Tuning an antibody against an archaeal EF1B domain

The starting design is an antibody Fv, a pair of heavy and light variable domains, and the prediction cannot settle on where it sits on its target. That target is the Ignisphaera aggregans protein containing a translation elongation factor EF1B beta/delta guanine nucleotide exchange domain.

Target sequence: MYIQNIKREKYINIFVLLKESENLKDLIKIIDSICIPKLCKYDIKKSFIDNFIYIKVYSVASPLKDFKQEVEKALEKLKDYISWMKVEVIEVK

Starting design: VH: QVQLVQSGAEVKKPGASVKVSCKASGYPVLLANIHWVRQAPGQGLEWMGRILPKYGDIKYAPRLQDRVTMTRDTSTSTVYMELSSLRSEDTAVYYCASLPTKLHYWGQGTTVTVSS VL: DVVMTQSPLSLPVTLGQPASISCKSSQSLLNDYLGNRLNWFQQRPGQSPRRLIYQASNRDPGVPDRFSGSGSGTDFTLKISRVEAEDVGVYYCLQSVKSPYLFGQGTRLEIK

The two are predicted to dock like this:
């Protein structure tokens, strides 16, 4: 009998193309404003292009759909600094 | 083999305009900023502005913002810089450049001479 | 504006000897995530500029290892360990922290 210990991996991918790389600090402030109160964690992945930013957010306690919407709403504060963005819910079984 | 290939030399009279093209080939540079930099004879490098070709986001150097216009044509991977109300001090070599963190490309330069 | 100041502006060097070029910024160029936003360029006579160093200390592909960059924050140095004849030209630093992206004034390196 095989008993496999399957854990669900739940995280959010945030992709942002900033108009200027200097605004990365403002992006991080927005992510911190969400993750510090909610105790989520994130990794910032450097890309080939300085102003293209990938952030992986994990240890999210709230439903991922609601968290995605909260992130999208918070990023509206930076809309004048963002050329493109995408927020993805990832759930790996 | 990314290349930035610029249009040819121009001779203009004071008060005219010049439009320099910069065509990117090879690597898709549409997500990277393309910068315009000029150099007057015997002088240093002056940043003129940048454009993000895919989305058309533009930033001009404040010193030139009333006379410079940057545009793009994404279907040909070409960006343009137009400088109006030309003066003799605008005589320079004009460069386009793409400067991502780990890769960089400069055009060959376009000489613009403004003389009466 | 983040102003870049280079010294010296003229640098005569004996072939085979080391050379050192200083670049200072009016504000810190250090980004916690992107590193120091400082680039070094070489312009040989009659040629387009060529980037030598990015993020203050990383050599671009094809740049000889006699070129090195160092420094952090506001003070940066480009060094050439042994100057060769082909190193003649003008060297510029450039900040990429915020627009307008200002170059240093340039350092003219010549063989004396």
């Amino acid at each position: 009998m095989y008993i496999q210990n399957i854990k669900r991996e739940k995280y959010i991918n945030i992709f942002v193309l900033l108009k200027e790389s200097e605004n990365l600090k403002d992006l991080i402030k927005i992510i911190d404003s969400i993750c510090i109160p909610k105790l989520c964690k994130y990794d910032i992945k450097k890309s080939f292009i300085d102003n293209f930013i990938y952030i992986k957010v994990y240890s999210v306690a709230s439903p991922l759909k609601d968290f995605k919407q909260e992130v999208e709403k918070a990023l509206e504060k930076l809309k004048d600094y963002i050329s493109w963005m995408k927020v993805e819910v990832i759930e790996v079984k | 083999q990314v290349q930035l290939v610029q249009s040819g030399a121009e001779v203009k009279k004071p008060g005219a305009s010049v439009k320099v093209s910069c065509k990117a080939s090879g690597y898709p540079v549409l997500l990277a900023n393309i910068h315009w930099v000029r150099q007057a004879p015997g002088q240093g490098l002056e940043w003129m502005g940048r454009i993000l070709p895919k989305y058309g986001d533009i930033k001009y150097a404040p010193r030139l913002q009333d006379r410079v216009t940057m545009t793009r044509d994404t279907s040909t991977s070409t960006v343009y810089m137009e400088l109006s109300s030309l003066r003799s001090e605008d005589t320079a070599v004009y460069y386009c450049a793409s400067l991502p963190t780990k890769l960089h490309y400069w055009g060959q330069g376009t000489t613009v001479t403004v003389s009466s | 504006d983040v102003v870049m100041t280079q010294s010296p502006l003229s640098l005569p060097v004996t072939l085979g000897q080391p050379a050192s070029i200083s670049c200072k910024s009016s504000q810190s160029l250090l980004n916690d995530y992107l590193g120091n936003r400082l680039n070094w360029f070489q312009q040989r006579p009659g040629q387009s500029p060529r980037r030598l160093i990015y993020q203050a200390s990383n050599r671009d592909p094809g740049v000889p290892d006699r070129f090195s960059g160092s420094g952090s924050g506001t003070d940066f140095t480009l060094k050439i360990s042994r100057v060769e004849a082909e190193d003649v030209g003008v060297y510029y630093c450039l900040q990429s922290v915020k627009s307008p992206y200002l170059f240093g004034q340039g350092t003219r390196l010549e063989i004396k």

Every structure and binding outcome here is computed, and nothing is measured. H: and L: mark the binder's heavy and light chains, and unprefixed residues belong to the target. Numbering runs sequentially along each chain, not by an antibody scheme. Each variant is built from and compared with the reference, the best design so far.

1. Q: H:P100→N replaces a CDR-H3 proline whose contacts cannot be assigned. I'm deciding whether to order it: is it predicted to bind better or worse than the start? A: Far better, and it becomes the reference. The asparagine hydrogen-bonds to the backbone of F48 and D50 and rests against I49 and D50. Removing proline's rigid ring may let CDR-H3 fit this target loop, with a small amide suiting the exposed backbone.

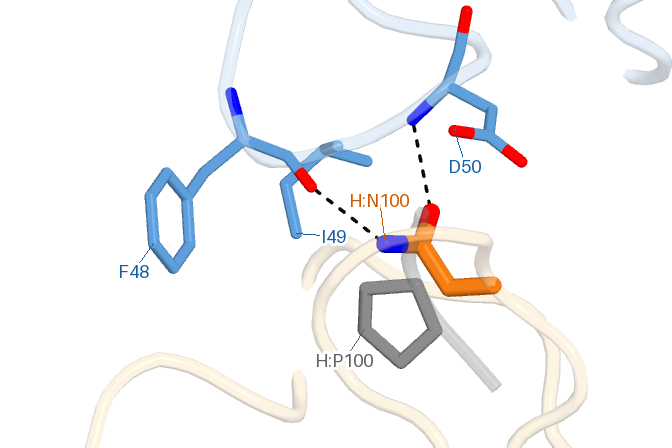
H:P100→N, with the old side chain in gray, the new one in orange and target F48, I49 and D50 in blue. Here and below, any dashes link polar atoms that lie close in one sampled model; the discussion ignores those that don't recur across predictions.

2. Q: This variant combines H:Y55→F, H:D57→Y, H:N100→D and L:R37→N. In the reference, H:Y55 lies against L17, S83 and W84, H:D57 pairs with K19 and bonds to S83, H:N100 holds the F48–D50 loop, and L:R37 pairs with D50. How does the interaction change? A: The predicted interaction is diminished, so the reference stays. The salt bridges to K19 and D50 vanish, and H:D100 puts a negative charge beside D50. Poorer electrostatics is a likely cause, though no replacement is isolated.

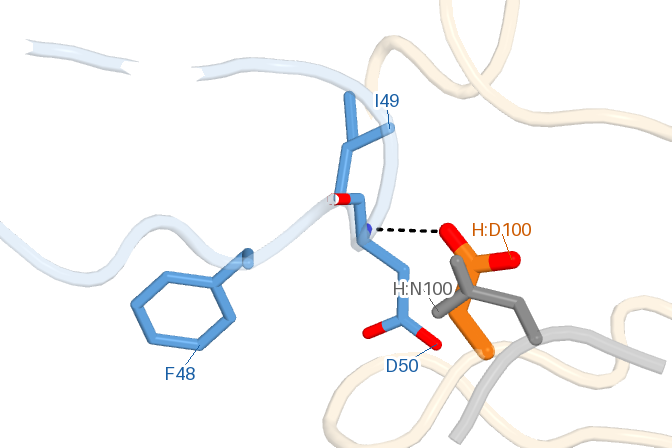
H:N100→D beside target F48, I49 and D50.

3. Q: Here H:L31→A, H:A32→I, H:D57→T and H:K102→R come together. In CDR-H1, H:L31 leans on I49 and H:A32 grazes it, while H:D57 engages K19 and S83, and H:K102 meets F48. Is this variant worse at binding? A: Yes, it is predicted to be far worse and is dropped. No reliable placement emerges, so new contacts cannot be read. Reshaping the surface around I49 and removing K19's charge partner could both contribute.

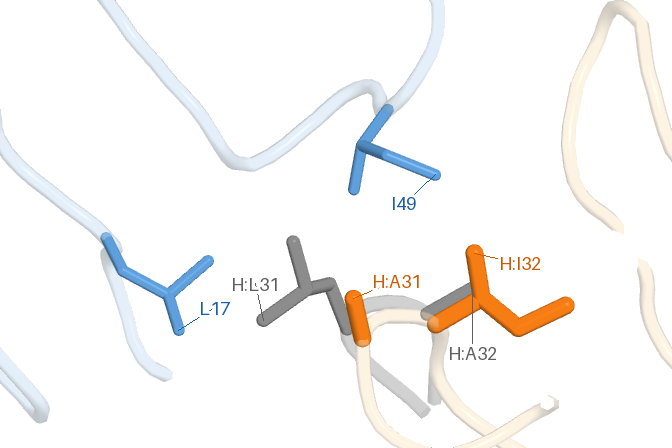
H:L31→A and H:A32→I laid onto the earlier design's pose, near target L17 and I49.

4. Q: Imagine changing only H:N100→W, replacing the amide that bonds to the backbone of F48 and D50. How would affinity compare? A: Predicted affinity is far lower, and the reference stands. Tryptophan touches D50 but loses those bonds and the I49 contact. Hydrogen bonds appear elsewhere, yet H:L31 leaves I49 and H:N33 releases the K19 backbone. The large ring probably shifts the whole fit.

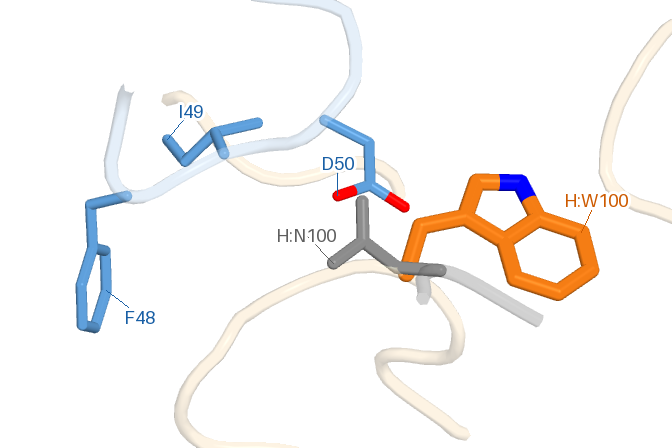
H:N100→W beside target F48, I49 and D50.

5. Q: H:K59→S shortens a CDR-H2 lysine that only brushes E20. Does it reduce affinity? A: No, predicted affinity seems steady, and the reference is kept. Serine also brushes E20, and H:R50 gains a hydrogen bond to the K19 backbone. Despite its opposite charge, the lysine apparently gets little from E20.

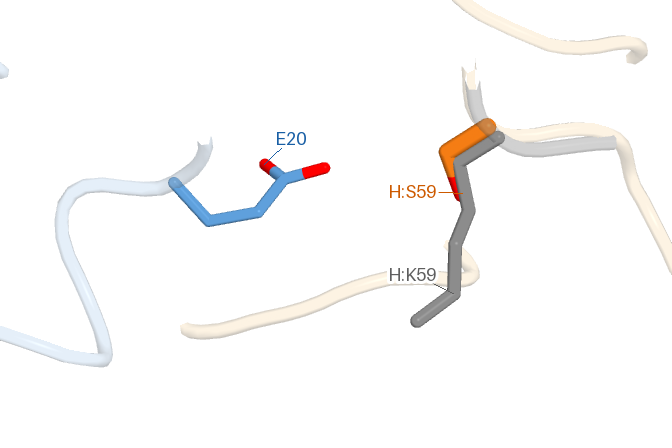
H:K59→S near target E20.

6. Q: L:Y101→L removes a CDR-L3 tyrosine that hydrogen-bonds to E20. Is it likely to make the binder stickier? A: No, binding is predicted to be about unchanged, so tyrosine stays. Leucine makes no lasting target contact. The lost bond may be worth little because water can satisfy the glutamate instead.

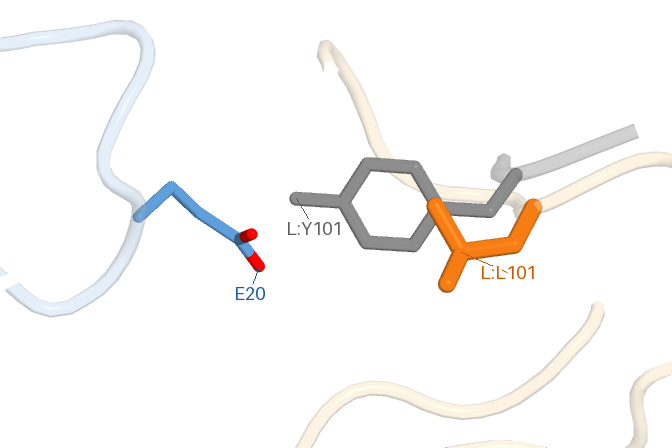
L:Y101→L near target E20.

7. Q: H:P28→R replaces a CDR-H1 proline at the fringe of I49. If I order it, should I expect better or worse binding? A: Neither, it is predicted to be about the same and is not adopted. Arginine finds no stable partner on the target, which suggests a peripheral position.

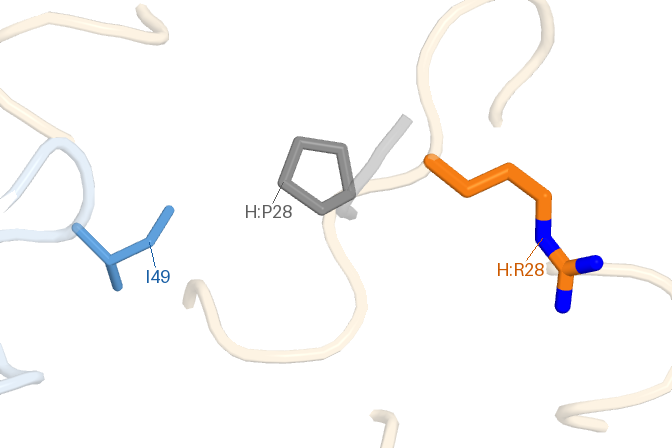
H:P28→R near target I49.

8. Q: H:Y55→F, now alone, removes the hydroxyl from a CDR-H2 ring lying against L17, S83 and W84. How does that alter the interaction? A: The modelled interaction is essentially unaltered, and the reference holds. Phenylalanine keeps the same neighbours, while L:L34 and L:R37 pick up S21. The hydroxyl looks dispensable, which points toward the other replacements in variant 2.

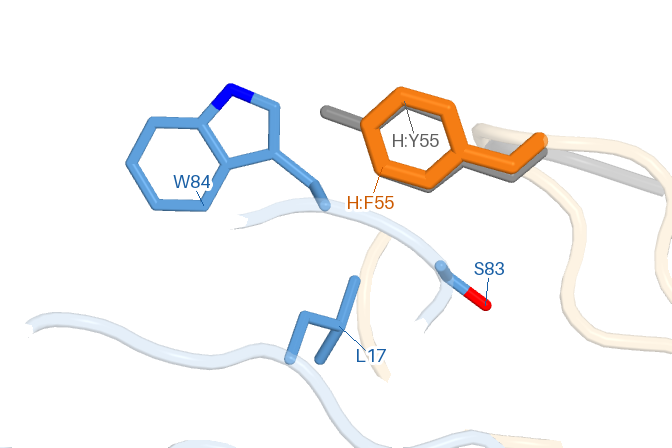
H:Y55→F with target L17, S83 and W84.

9. Q: H:Y55→A takes the entire ring away from L17, S83 and W84. Is this variant worse at binding? A: No, it is predicted to be equivalent, leaving the reference in place. Alanine only skims S83, but neighbouring H:K54 now meets L17 and may make up for the ring.

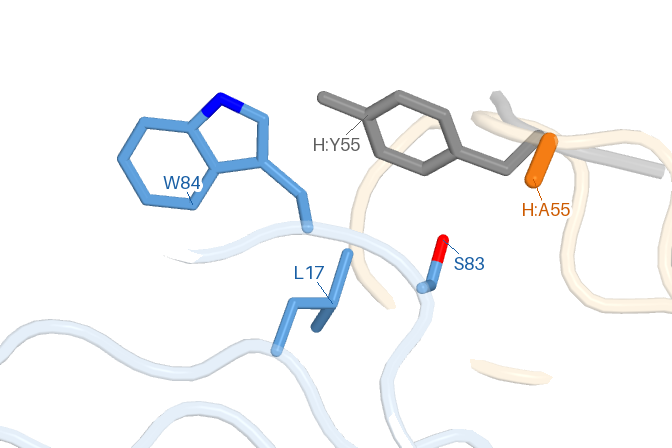
H:Y55→A with target L17, S83 and W84.

10. Q: Imagine H:Y55→F, H:D57→Y and H:N100→D together with L:R37→S. The old residues supply contact with L17, S83 and W84, bonds to the F48–D50 loop, and salt bridges to K19 and D50. How would affinity compare? A: Computed affinity is far lower, and the variant is set aside. The salt bridges are again lost, H:D100 faces the like charge of D50, and H:L103 leaves I49. Charge mismatch is again plausible. Neither serine nor asparagine at L:37 holds the target, so the contacts do not clearly explain the steeper fall than in variant 2.

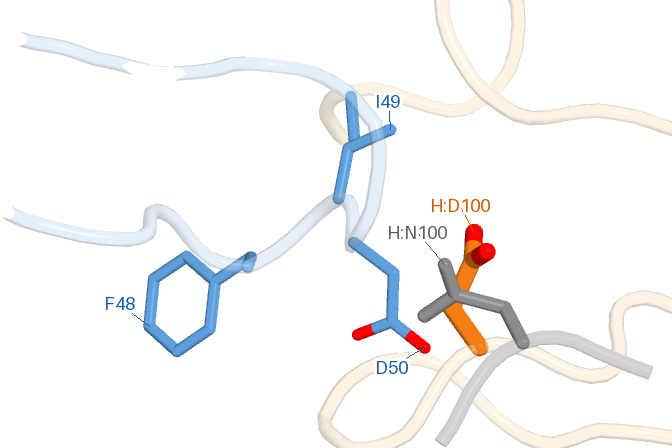
H:N100→D in this combination, with target F48, I49 and D50.

11. Q: H:Y55→G leaves no side chain where tyrosine meets L17, S83 and W84. Does it reduce affinity? A: No, predicted affinity seems to increase, and this is the new reference. Glycine hardly reaches S83, but H:K54 now lies against L17 and W84 and makes a backbone hydrogen bond to S83. Meanwhile, H:N100 loses its bond to F48. Since alanine gives no such gain, glycine's backbone freedom or smaller size probably lets the loop settle closer.

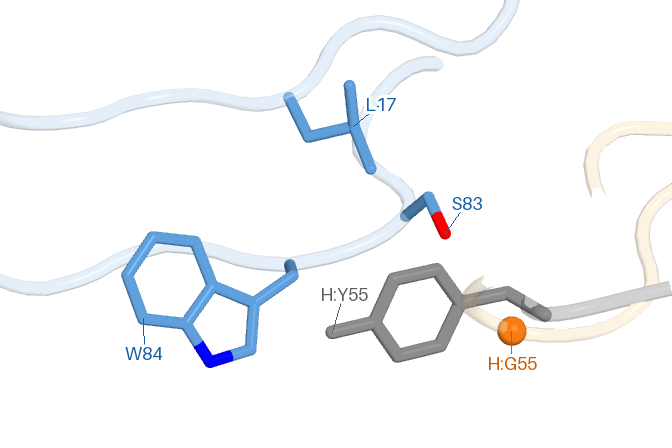
H:Y55→G with target L17, S83 and W84.

12. Q: This variant joins H:P28→L, H:I58→T, H:K102→Y and L:L34→W. Beforehand, H:P28 grazes I49, H:I58 has no regular target contact, H:K102 rests on F48, and L:L34 in CDR-L1 skims S21 and D50. Is the binder likely to be stickier? A: Yes, it is predicted to be stickier, and all four replacements enter the reference. L:W34 nestles against S21, L24, K46 and I53. The other three positions keep much the same contacts, and H:N100 loses its bond to the D50 backbone. Burying the broad indole on a partly hydrophobic patch is an appealing explanation, but no variant tests it alone.

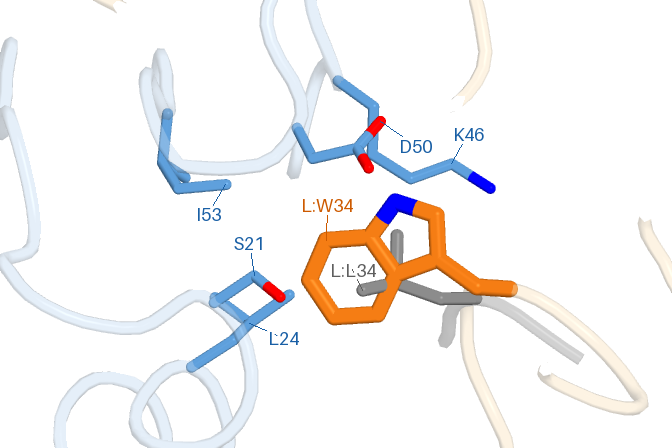
L:L34→W among target S21, L24, K46, D50 and I53.

13. Q: H:Y102→M swaps the CDR-H3 ring resting on F48 for a flexible side chain. Would I be ordering a better or worse binder? A: Neither, predicted binding is about the same, and tyrosine is retained. Methionine also covers F48, and H:N100 regains its bonds to the target backbone. The F48 contact apparently does not need an aromatic partner.

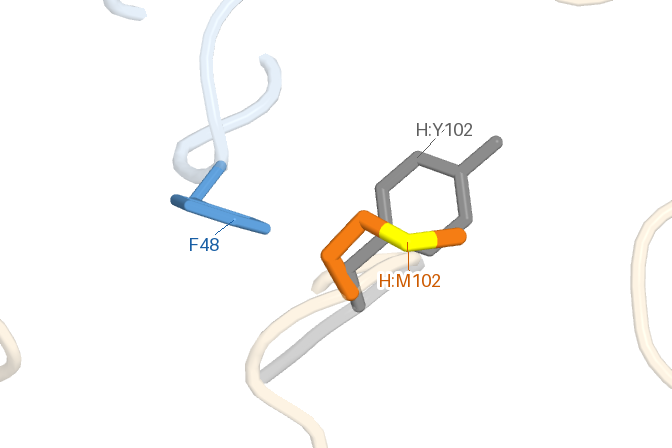
H:Y102→M beside target F48.

14. Q: L:V97→A trims a CDR-L3 valine in light contact with E22. What does this do to the interaction? A: Its predicted strength is about unaltered, so valine remains. Alanine is just as marginal at E22, and L:S99 adds contacts with E20 and E22 without evident benefit. This side chain probably contributes little.

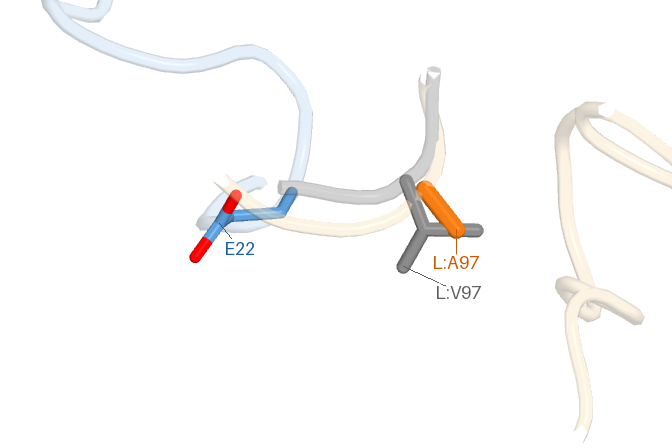
L:V97→A near target E22.

15. Q: H:N100→Y replaces the asparagine now tucked against I49 and D50. Is this variant worse at binding? A: Yes, it is predicted to be worse, and asparagine stays. Tyrosine keeps those neighbours and adds a hydrogen bond to N51, but adjacent H:T101 loses its hydrogen bonds to D50. As with tryptophan, a bulky ring here seems to disturb the surrounding contacts.

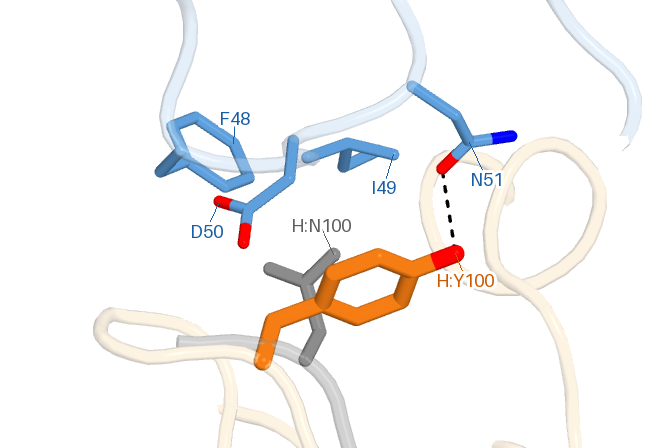
H:N100→Y with target F48, I49, D50 and N51.

The best design is variant 12, predicted to bind far better than the start and with a confidently modelled interface. It carries H:P28→L, H:Y55→G, H:I58→T, H:P100→N, H:K102→Y and L:L34→W.

Final design: VH: QVQLVQSGAEVKKPGASVKVSCKASGYLVLLANIHWVRQAPGQGLEWMGRILPKGGDTKYAPRLQDRVTMTRDTSTSTVYMELSSLRSEDTAVYYCASLNTYLHYWGQGTTVTVSS VL: DVVMTQSPLSLPVTLGQPASISCKSSQSLLNDYWGNRLNWFQQRPGQSPRRLIYQASNRDPGVPDRFSGSGSGTDFTLKISRVEAEDVGVYYCLQSVKSPYLFGQGTRLEIK

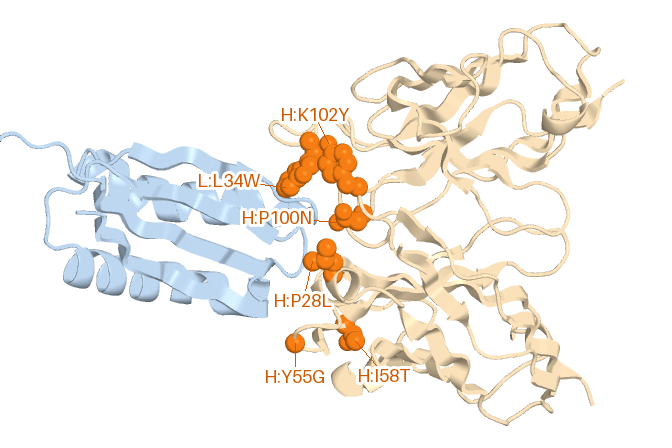
The final complex, with the target in pale blue, the binder in pale orange and side chains that differ from the start as orange spheres.

So what does this target want? The predictions favor a close fit around its F48–N51 loop. H:L31, H:A32, H:Y102 and H:L103 give F48 and I49 nonpolar cover, while H:T101 offers D50 hydrogen bonds and L:R37 offers it a positive charge. At H:100, compact, neutral asparagine does best among the residues tried, probably more for its fit than for its hydrogen bonds, which come and go.

Around that loop, the favored design pairs H:D57 with K19 and H:R50 with E20. Glycine at H:55 appears to let H:K54 reach L17 and W84, and the aromatics L:Y33 and L:W34 cover the patch around L24, though their individual worth is untested. H:28, H:59, L:97 and L:101 tolerate the replacements tried. The predictions argue against proline or a large ring at H:100, and against combinations that strip the charge partners from K19 and D50, place an acid beside D50 or rework the cover over I49.